The target, a Mur ligase N-terminal catalytic domain-containing protein from a Chloroflexota bacterium: MRLDELARGAGAVLEGDPEVEITGIAYDSRRVSPGDLFVAVHGLHVDGHHYVGDAVAKGAAAIALERRVEVPKGVAVLRMPSTRIGLAELSAEFYGPVR

The starting design, a 63-residue minibinder of three helices: MERLRELFRIFRDIFEIAEVDDSAYSAFEELTRVFEEFERSGTEEAEERFREAMRRFLKALRQ

Modelled complex:
Amino acid sequence: MRLDELARGAGAVLEGDPEVEITGIAYDSRRVSPGDLFVAVHGLHVDGHHYVGDAVAKGAAAIALERRVEVPKGVAVLRMPSTRIGLAELSAEFYGPVR
Amino acid sequence: MERLRELFRIFRDIFEIAEVDDSAYSAFEELTRVFEEFERSGTEEAEERFREAMRRFLKALRQ
């Protein structure tokens, strides 16, 4: 699925290449596969924003963020107010029956 | 159907990772029931109820 379609479906602001192909959704930097959109969730125990570099090193094709953090050059970013909510919306767009 | 099961795995993980409002829990329980009906029957009617329950759940998360 193209990154711009995902961004539009989830109401996210896209920065970078809109034609990036996304082949999976990840929210645990240790489980990132090449082609994943890594969603940096600020959770109860771990803040995913601290692992953006790790996610990119594992092949994340794009990163979704709720605040500004350093992102490796050339990596597309989706910006949204809440990545907790965004994870649900992006996953529903990517996997679900929503048209 | 396997893609939808992956989606539900992600939704359950959200409740474990992040703080979620009680209304979202209620909406998720309803979404789960409707998904099970859709999975069992496979009818267009059950699918439409599932899509509606999905919209309600996503709306509840935004509160």

The site on the target comprised a helical stretch (R84, I85, L87, A88, E89, S91, A92 and Y95) and nearby loops carrying Y27, V41 to L44, V98 and R99. All structures and binding effects here were model predictions, and experiments might show otherwise. Binder residues are labelled as such or given by position; all other numbered residues belong to the target.

The first step changed R to G at position 3, A to T at position 18 and E to R at position 47. The arginine, in helix 1, had rested on Y95 and hydrogen-bonded to the F94 backbone. The loop alanine had lain against R84, and the helix 3 glutamate had grazed P97. The variant outperformed the start in silico, and all three replacements were kept. Threonine stayed against R84, but glycine only brushed Y95, and positions 47 and 51 lost their hold on P97. Threonine may have filled its spot better, though the contacts did not explain the gain.

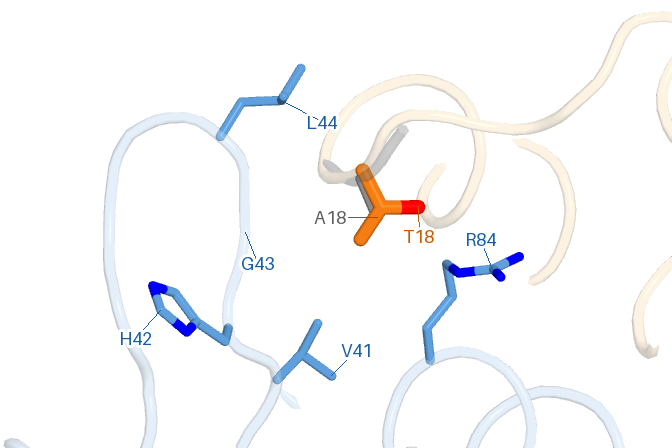
A to T at position 18 near target R84 and V41 to L44, with the old side chain gray, the new one orange and target residues blue. These views use one predicted model apiece and draw its polar contacts as dashes; the text follows the consensus of the predictions, so the two can differ.

Next came I to V at position 17 and E to K at position 19. The isoleucine, ending helix 1, had touched V41 and made a backbone hydrogen bond with L44; the loop glutamate had skimmed L44 and R84. Computed binding went down. Valine kept the backbone bond but no longer reached V41, and lysine put a positive charge near R84. Either could have been costly.

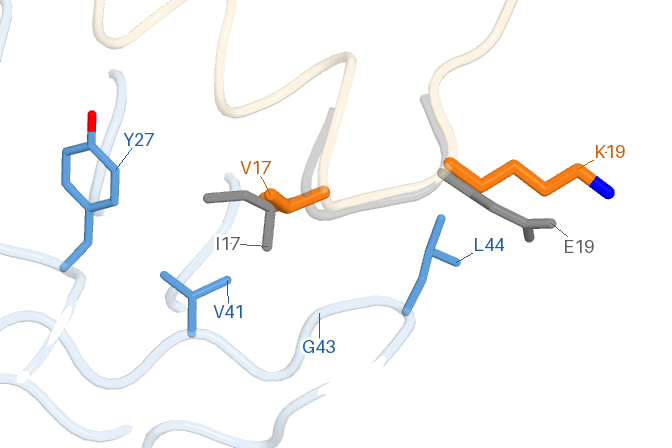
I to V at position 17 and E to K at position 19, with target Y27, V41, G43 and L44.

Step three combined E to D at position 16, R to F at position 51 and L to E at position 61. The old residues had made only light contact: position 16 with L44, position 51 with V98, and position 61 with R84, I85 and A88. The calculation strongly disfavored this variant and could not place it reliably. A charge beside nonpolar I85 and A88 was one plausible cause.

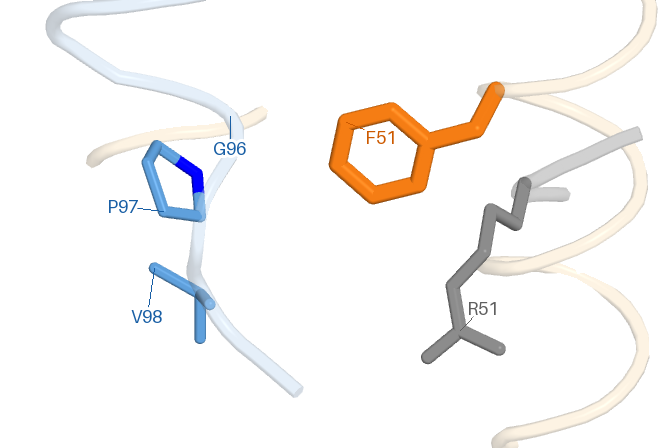
R to F at position 51, with target G96, P97 and V98.

In helix 1, step four made G to I at position 3 and E to M at position 6. Glycine had just reached Y95, while glutamate had lain against it. The design was predicted to bind much worse. Both new side chains met Y95, and binder M54 and R55 engaged V98, but binder L7 left A92. Extra nonpolar bulk around the tyrosine may have shifted the helix from its seat.

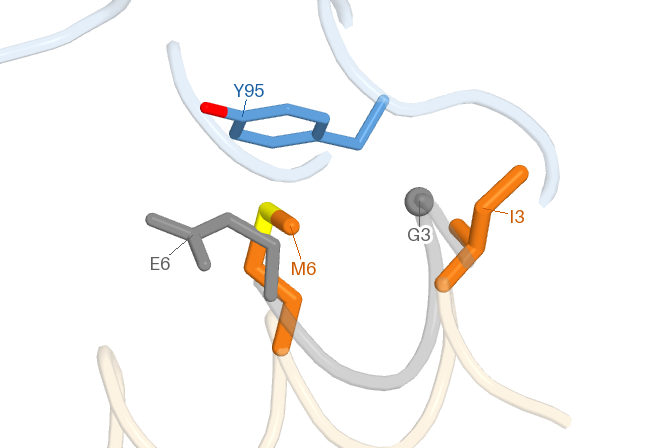
G to I at position 3 and E to M at position 6, beside target Y95.

Step five paired F to M at position 50 with R to F at position 51, in helix 3. The original phenylalanine had rested on P97, and the arginine had grazed V98. By the model, the variant was less likely to bind. Methionine found no lasting partner, and the new ring only skimmed G96 and P97. Aromatic rings stack well on proline, so losing that pairing may have mattered.

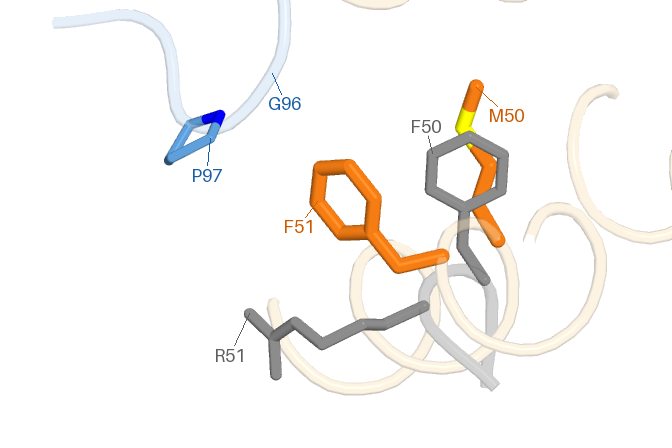
F to M at position 50 and R to F at position 51 near target G96 and P97, with the old binder overlaid on the new pose.

Step six brought L to G at position 7, T to Y at position 18 and R to V at position 51. Leucine had nestled among S91, A92 and Y95, threonine had met R84, and arginine had brushed V98. This design underperformed in silico. Tyrosine hydrogen-bonded to the R84 backbone and valine met P97, but glycine hardly reached Y95. Binder I10 traded Y27 for I25, binder F11 reached A92, and binder I14 left L87. Removing the leucine probably left a hollow and loosened the helix.

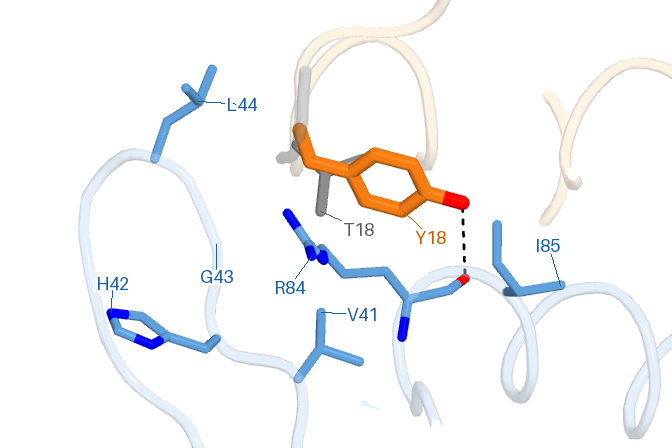
T to Y at position 18, with target V41 to L44, R84 and I85.

The seventh step changed L to P at position 4 and L to I at position 58. The first leucine had made glancing contact with Y95 and G96; the second, in helix 3, had lain on A88 and E89. Computed binding went up, and this became the best design so far. Proline had no steady partner, and isoleucine kept the leucine's contacts. Elsewhere, binder T18 and the backbone of binder E19 gained hydrogen bonds to R84, and binder M54 met V98. Proline is often tolerated in a helix's first turn, and either replacement might have subtly reseated the binder.

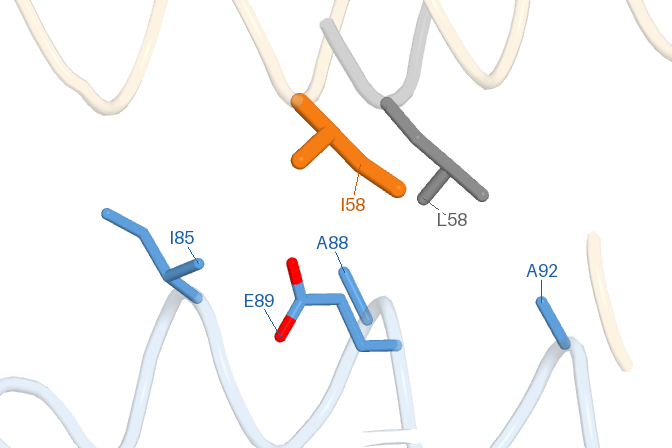
L to I at position 58, with target I85, A88, E89 and A92.

On that new background, step eight made G to F at position 3, E to K at position 6 and D to E at position 13. Positions 3 and 6 had met Y95, the former only faintly, and the aspartate had lain against Y27 and hydrogen-bonded to it. The variant was predicted to bind worse. Phenylalanine and lysine both sat on Y95, while glutamate touched Y27 without the hydrogen bond. Its extra carbon may have misplaced the carboxylate.

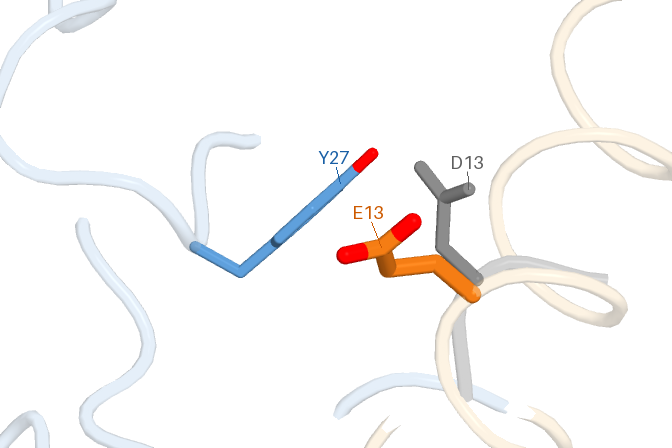
D to E at position 13, beside target Y27.

Step nine introduced R to D at position 9, E to G at position 16 and E to A at position 19. Position 9 had grazed Y27 and position 16 had grazed L44. Position 19 had leaned on L44 while its backbone bonded to R84. The model found binding far less likely and gave no dependable arrangement of the complex. Glycine could have frayed the end of helix 1, and alanine offered L44 less surface.

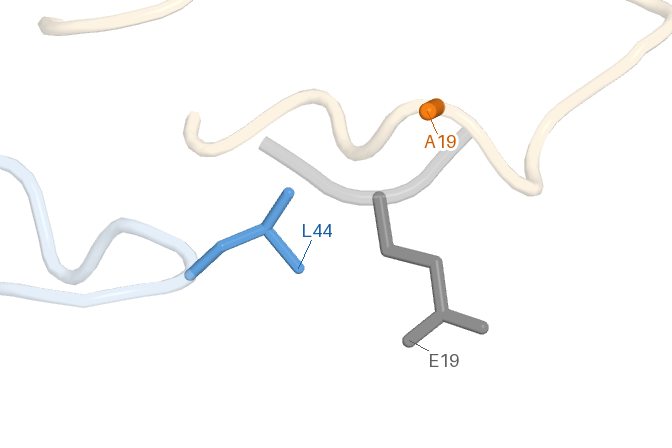
E to A at position 19 near target L44, with the variant overlaid on the earlier design's pose.

In step ten, the replacements were I to H at position 10 and I to E at position 14. The first isoleucine had fitted among Y27, L87, S91 and Y95, and the second had covered L87 and A88. Computed binding fell sharply, and the binder's placement became uncertain. Burying polar or charged groups on this largely nonpolar patch would have meant shedding water with little in return.

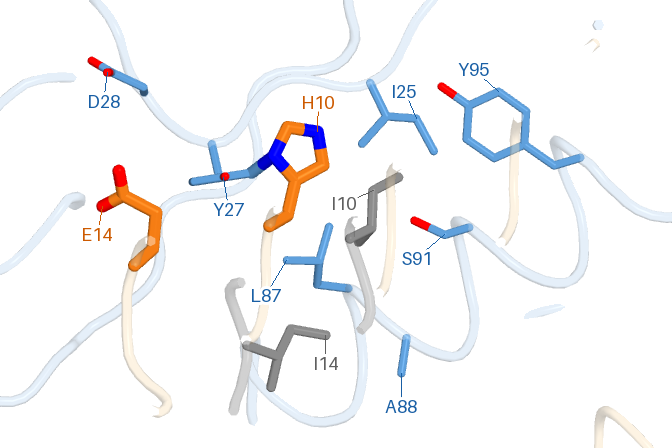
I to H at position 10 and I to E at position 14, with target Y27, L87, A88, S91 and Y95.

Step eleven took E to R at position 6 and R to Q at position 51, where the old residues had rested on Y95 and V98, respectively. Predicted binding was about the same, so neither was kept. The new arginine lay on Y95 and hydrogen-bonded to it, while positions 51 and 54 both let go of V98. The changes may have offset each other, or each may have mattered little.

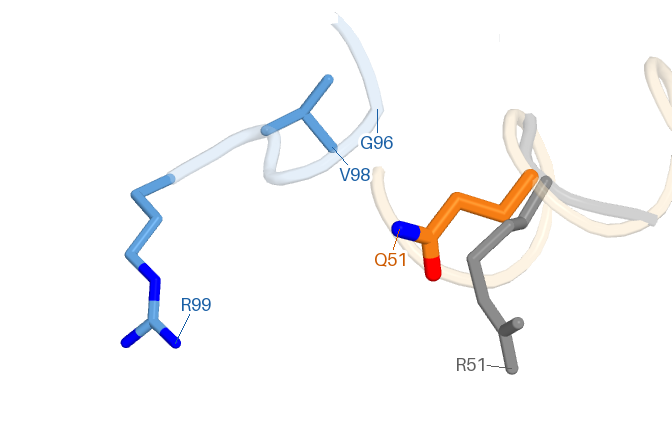
R to Q at position 51, with target G96, V98 and R99.

Step twelve combined I to F at position 10, E to D at position 16 and E to P at position 19. The isoleucine had sat among Y27, L87, S91 and Y95. Both glutamates had reached L44, and the backbone at position 19 had bonded to R84. The variant underperformed badly in silico. Aspartate and proline preserved those contacts, whereas phenylalanine exchanged Y27 for I25, and binder I17 moved against Y27. The ring may have been too large, though the other replacements could have strained the end of the helix.

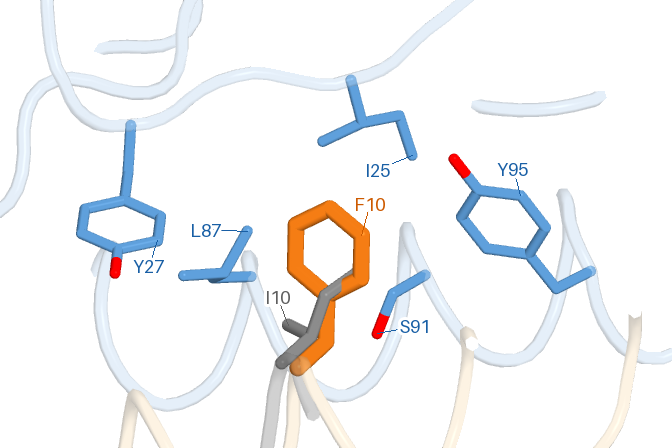
I to F at position 10, with target I25, Y27, L87, S91 and Y95.

The thirteenth step made S to A at position 23 and M to I at position 54. The serine, in helix 2, had no regular target partner, and the methionine had lain on V98. The calculation showed no real preference, and the best design so far stood. Alanine stayed clear of the target, and isoleucine only brushed A92 and V98. Binder T18 lost its hydrogen bond to R84, binder R51 left V98 and binder L61 left I85, which suggested that these contacts were individually modest.

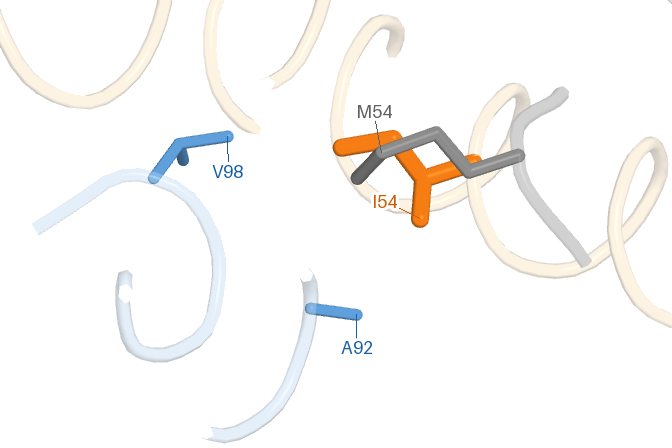
M to I at position 54, with target A92 and V98.

Step fourteen changed L to Y at position 7, R to I at position 9 and I to L at position 17. The leucine had been surrounded by S91, A92, Y95 and V98, the arginine had skimmed Y27, and the isoleucine's backbone had bonded to L44. The result was heavily disfavored by the calculation. Position 17 kept its bond and position 9 lost touch. Tyrosine hydrogen-bonded to the Y95 and G96 backbones but abandoned S91 and A92. Binder E6 also left Y95, and binder L61 loosened from R84 and I85. The ring probably did not fit the leucine's space.

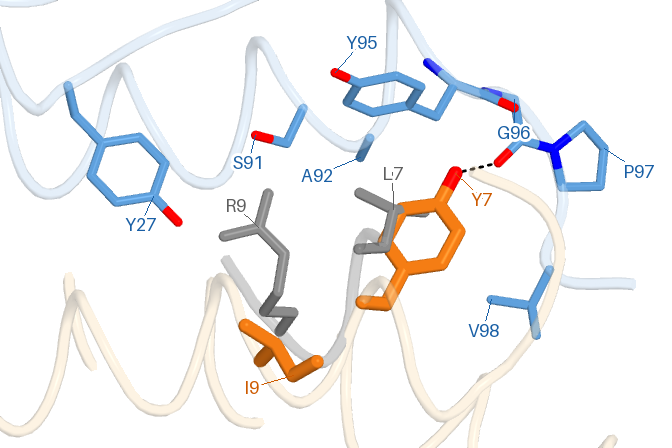
L to Y at position 7 and R to I at position 9, with target Y27, S91, A92 and Y95 to V98.

Step fifteen joined E to Q at position 6 with L to F at position 7. Both old residues had met Y95, the leucine also touching S91, A92 and V98. This design was predicted to bind far worse. Glutamine stayed on Y95, but phenylalanine shifted toward A88, leaving Y95 and V98. Among other rearrangements, binder I10 lost S91 and binder I14 lost A88. Again, a ring at position 7 seemed to disturb the fit of helix 1.

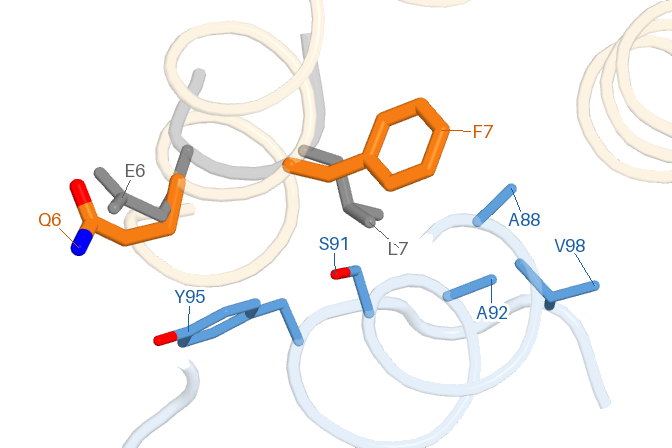
E to Q at position 6 and L to F at position 7, with target A88, S91, A92, Y95 and V98.

For step sixteen, the replacements were E to L at position 6 and I to Y at position 10. Glutamate had lain on Y95, and isoleucine among Y27, L87, S91 and Y95. Computed binding dropped steeply. Leucine kept Y95, while tyrosine, like phenylalanine before it, swapped Y27 for I25, here adding a hydrogen bond to the I25 backbone. Binder T18 lost its hydrogen bond to R84, and helix 3 released V98. An oversized ring was a likely cause, although the lost charge at position 6 could have contributed.

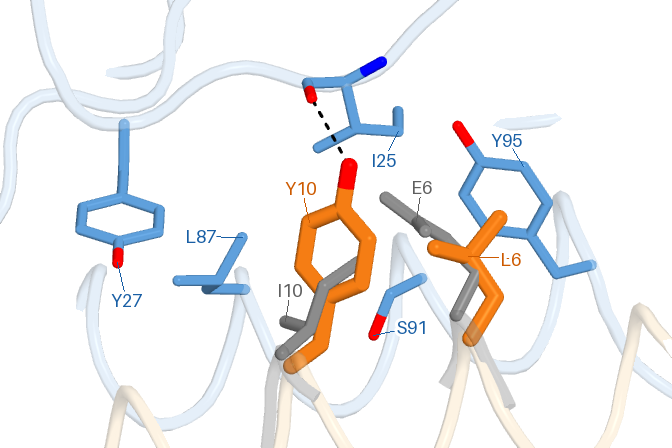
E to L at position 6 and I to Y at position 10, with target I25, Y27, L87, S91 and Y95.

Step seventeen put together R to Q at position 51 and M to I at position 54, both of which had rested on V98. In silico, the variant performed about as well as the best design so far and was not adopted. Glutamine only grazed V98 and isoleucine only grazed A92, while binder T18 lost its hydrogen bond to R84 and binder L61 left I85. Close contact with V98 from helix 3 appeared dispensable.

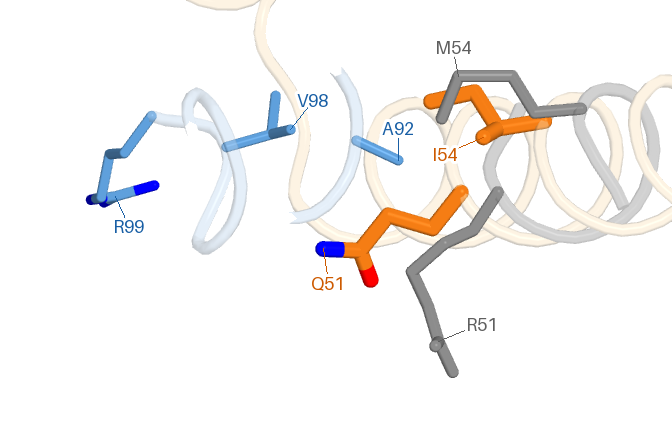
R to Q at position 51 and M to I at position 54, with target A92, V98 and R99.

The best design overall came from step seven and carried binder G3, P4, T18, R47 and I58. It was predicted to bind far better than the start, with a confidently modelled interface.

Its sequence: MEGPRELFRIFRDIFEITEVDDSAYSAFEELTRVFEEFERSGTEEARERFREAMRRFIKALRQ

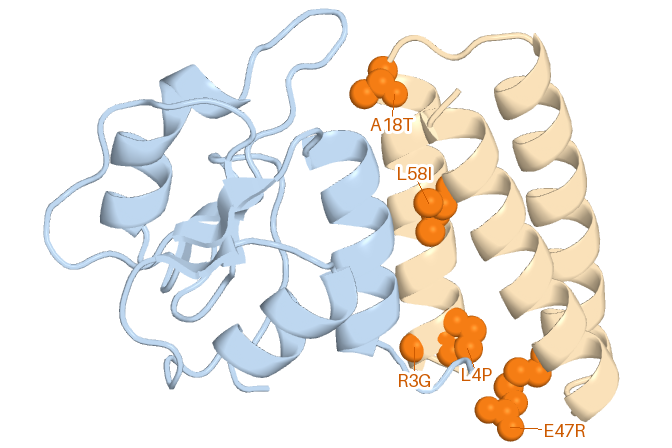
The final complex, with the target pale blue, the binder pale orange and side chains that differ from the start as orange spheres.

For this target, the predictions favored a nonpolar face on helix 1, with binder L7, I10, F11 and I14 covering L87, A88, S91, A92 and Y95. Positions 7, 10 and 14 seemed best served by medium aliphatic side chains. Around them, the favored design had a short acid at position 13 bonding to Y27, a charged residue at position 6 against Y95, and glycine at position 3. Binder I17, T18 and E19 met L44 and R84, partly through backbone hydrogen bonds. On helix 3, binder I58 and L61 supplied nonpolar contact with the target helix and binder R62 formed a salt bridge with E89, while positions 51 and 54 tolerated some change.

The calculations argued against rings or glycine at position 7, rings at position 10, acids at positions 14 and 61, and bulky nonpolar residues at position 3. Every variant that altered binder E16 or E19 also fared worse. Because replacements always came in groups, these preferences remained inferences, but preserving the fit of helix 1 appeared to count for more than adding a hydrogen bond at its edge.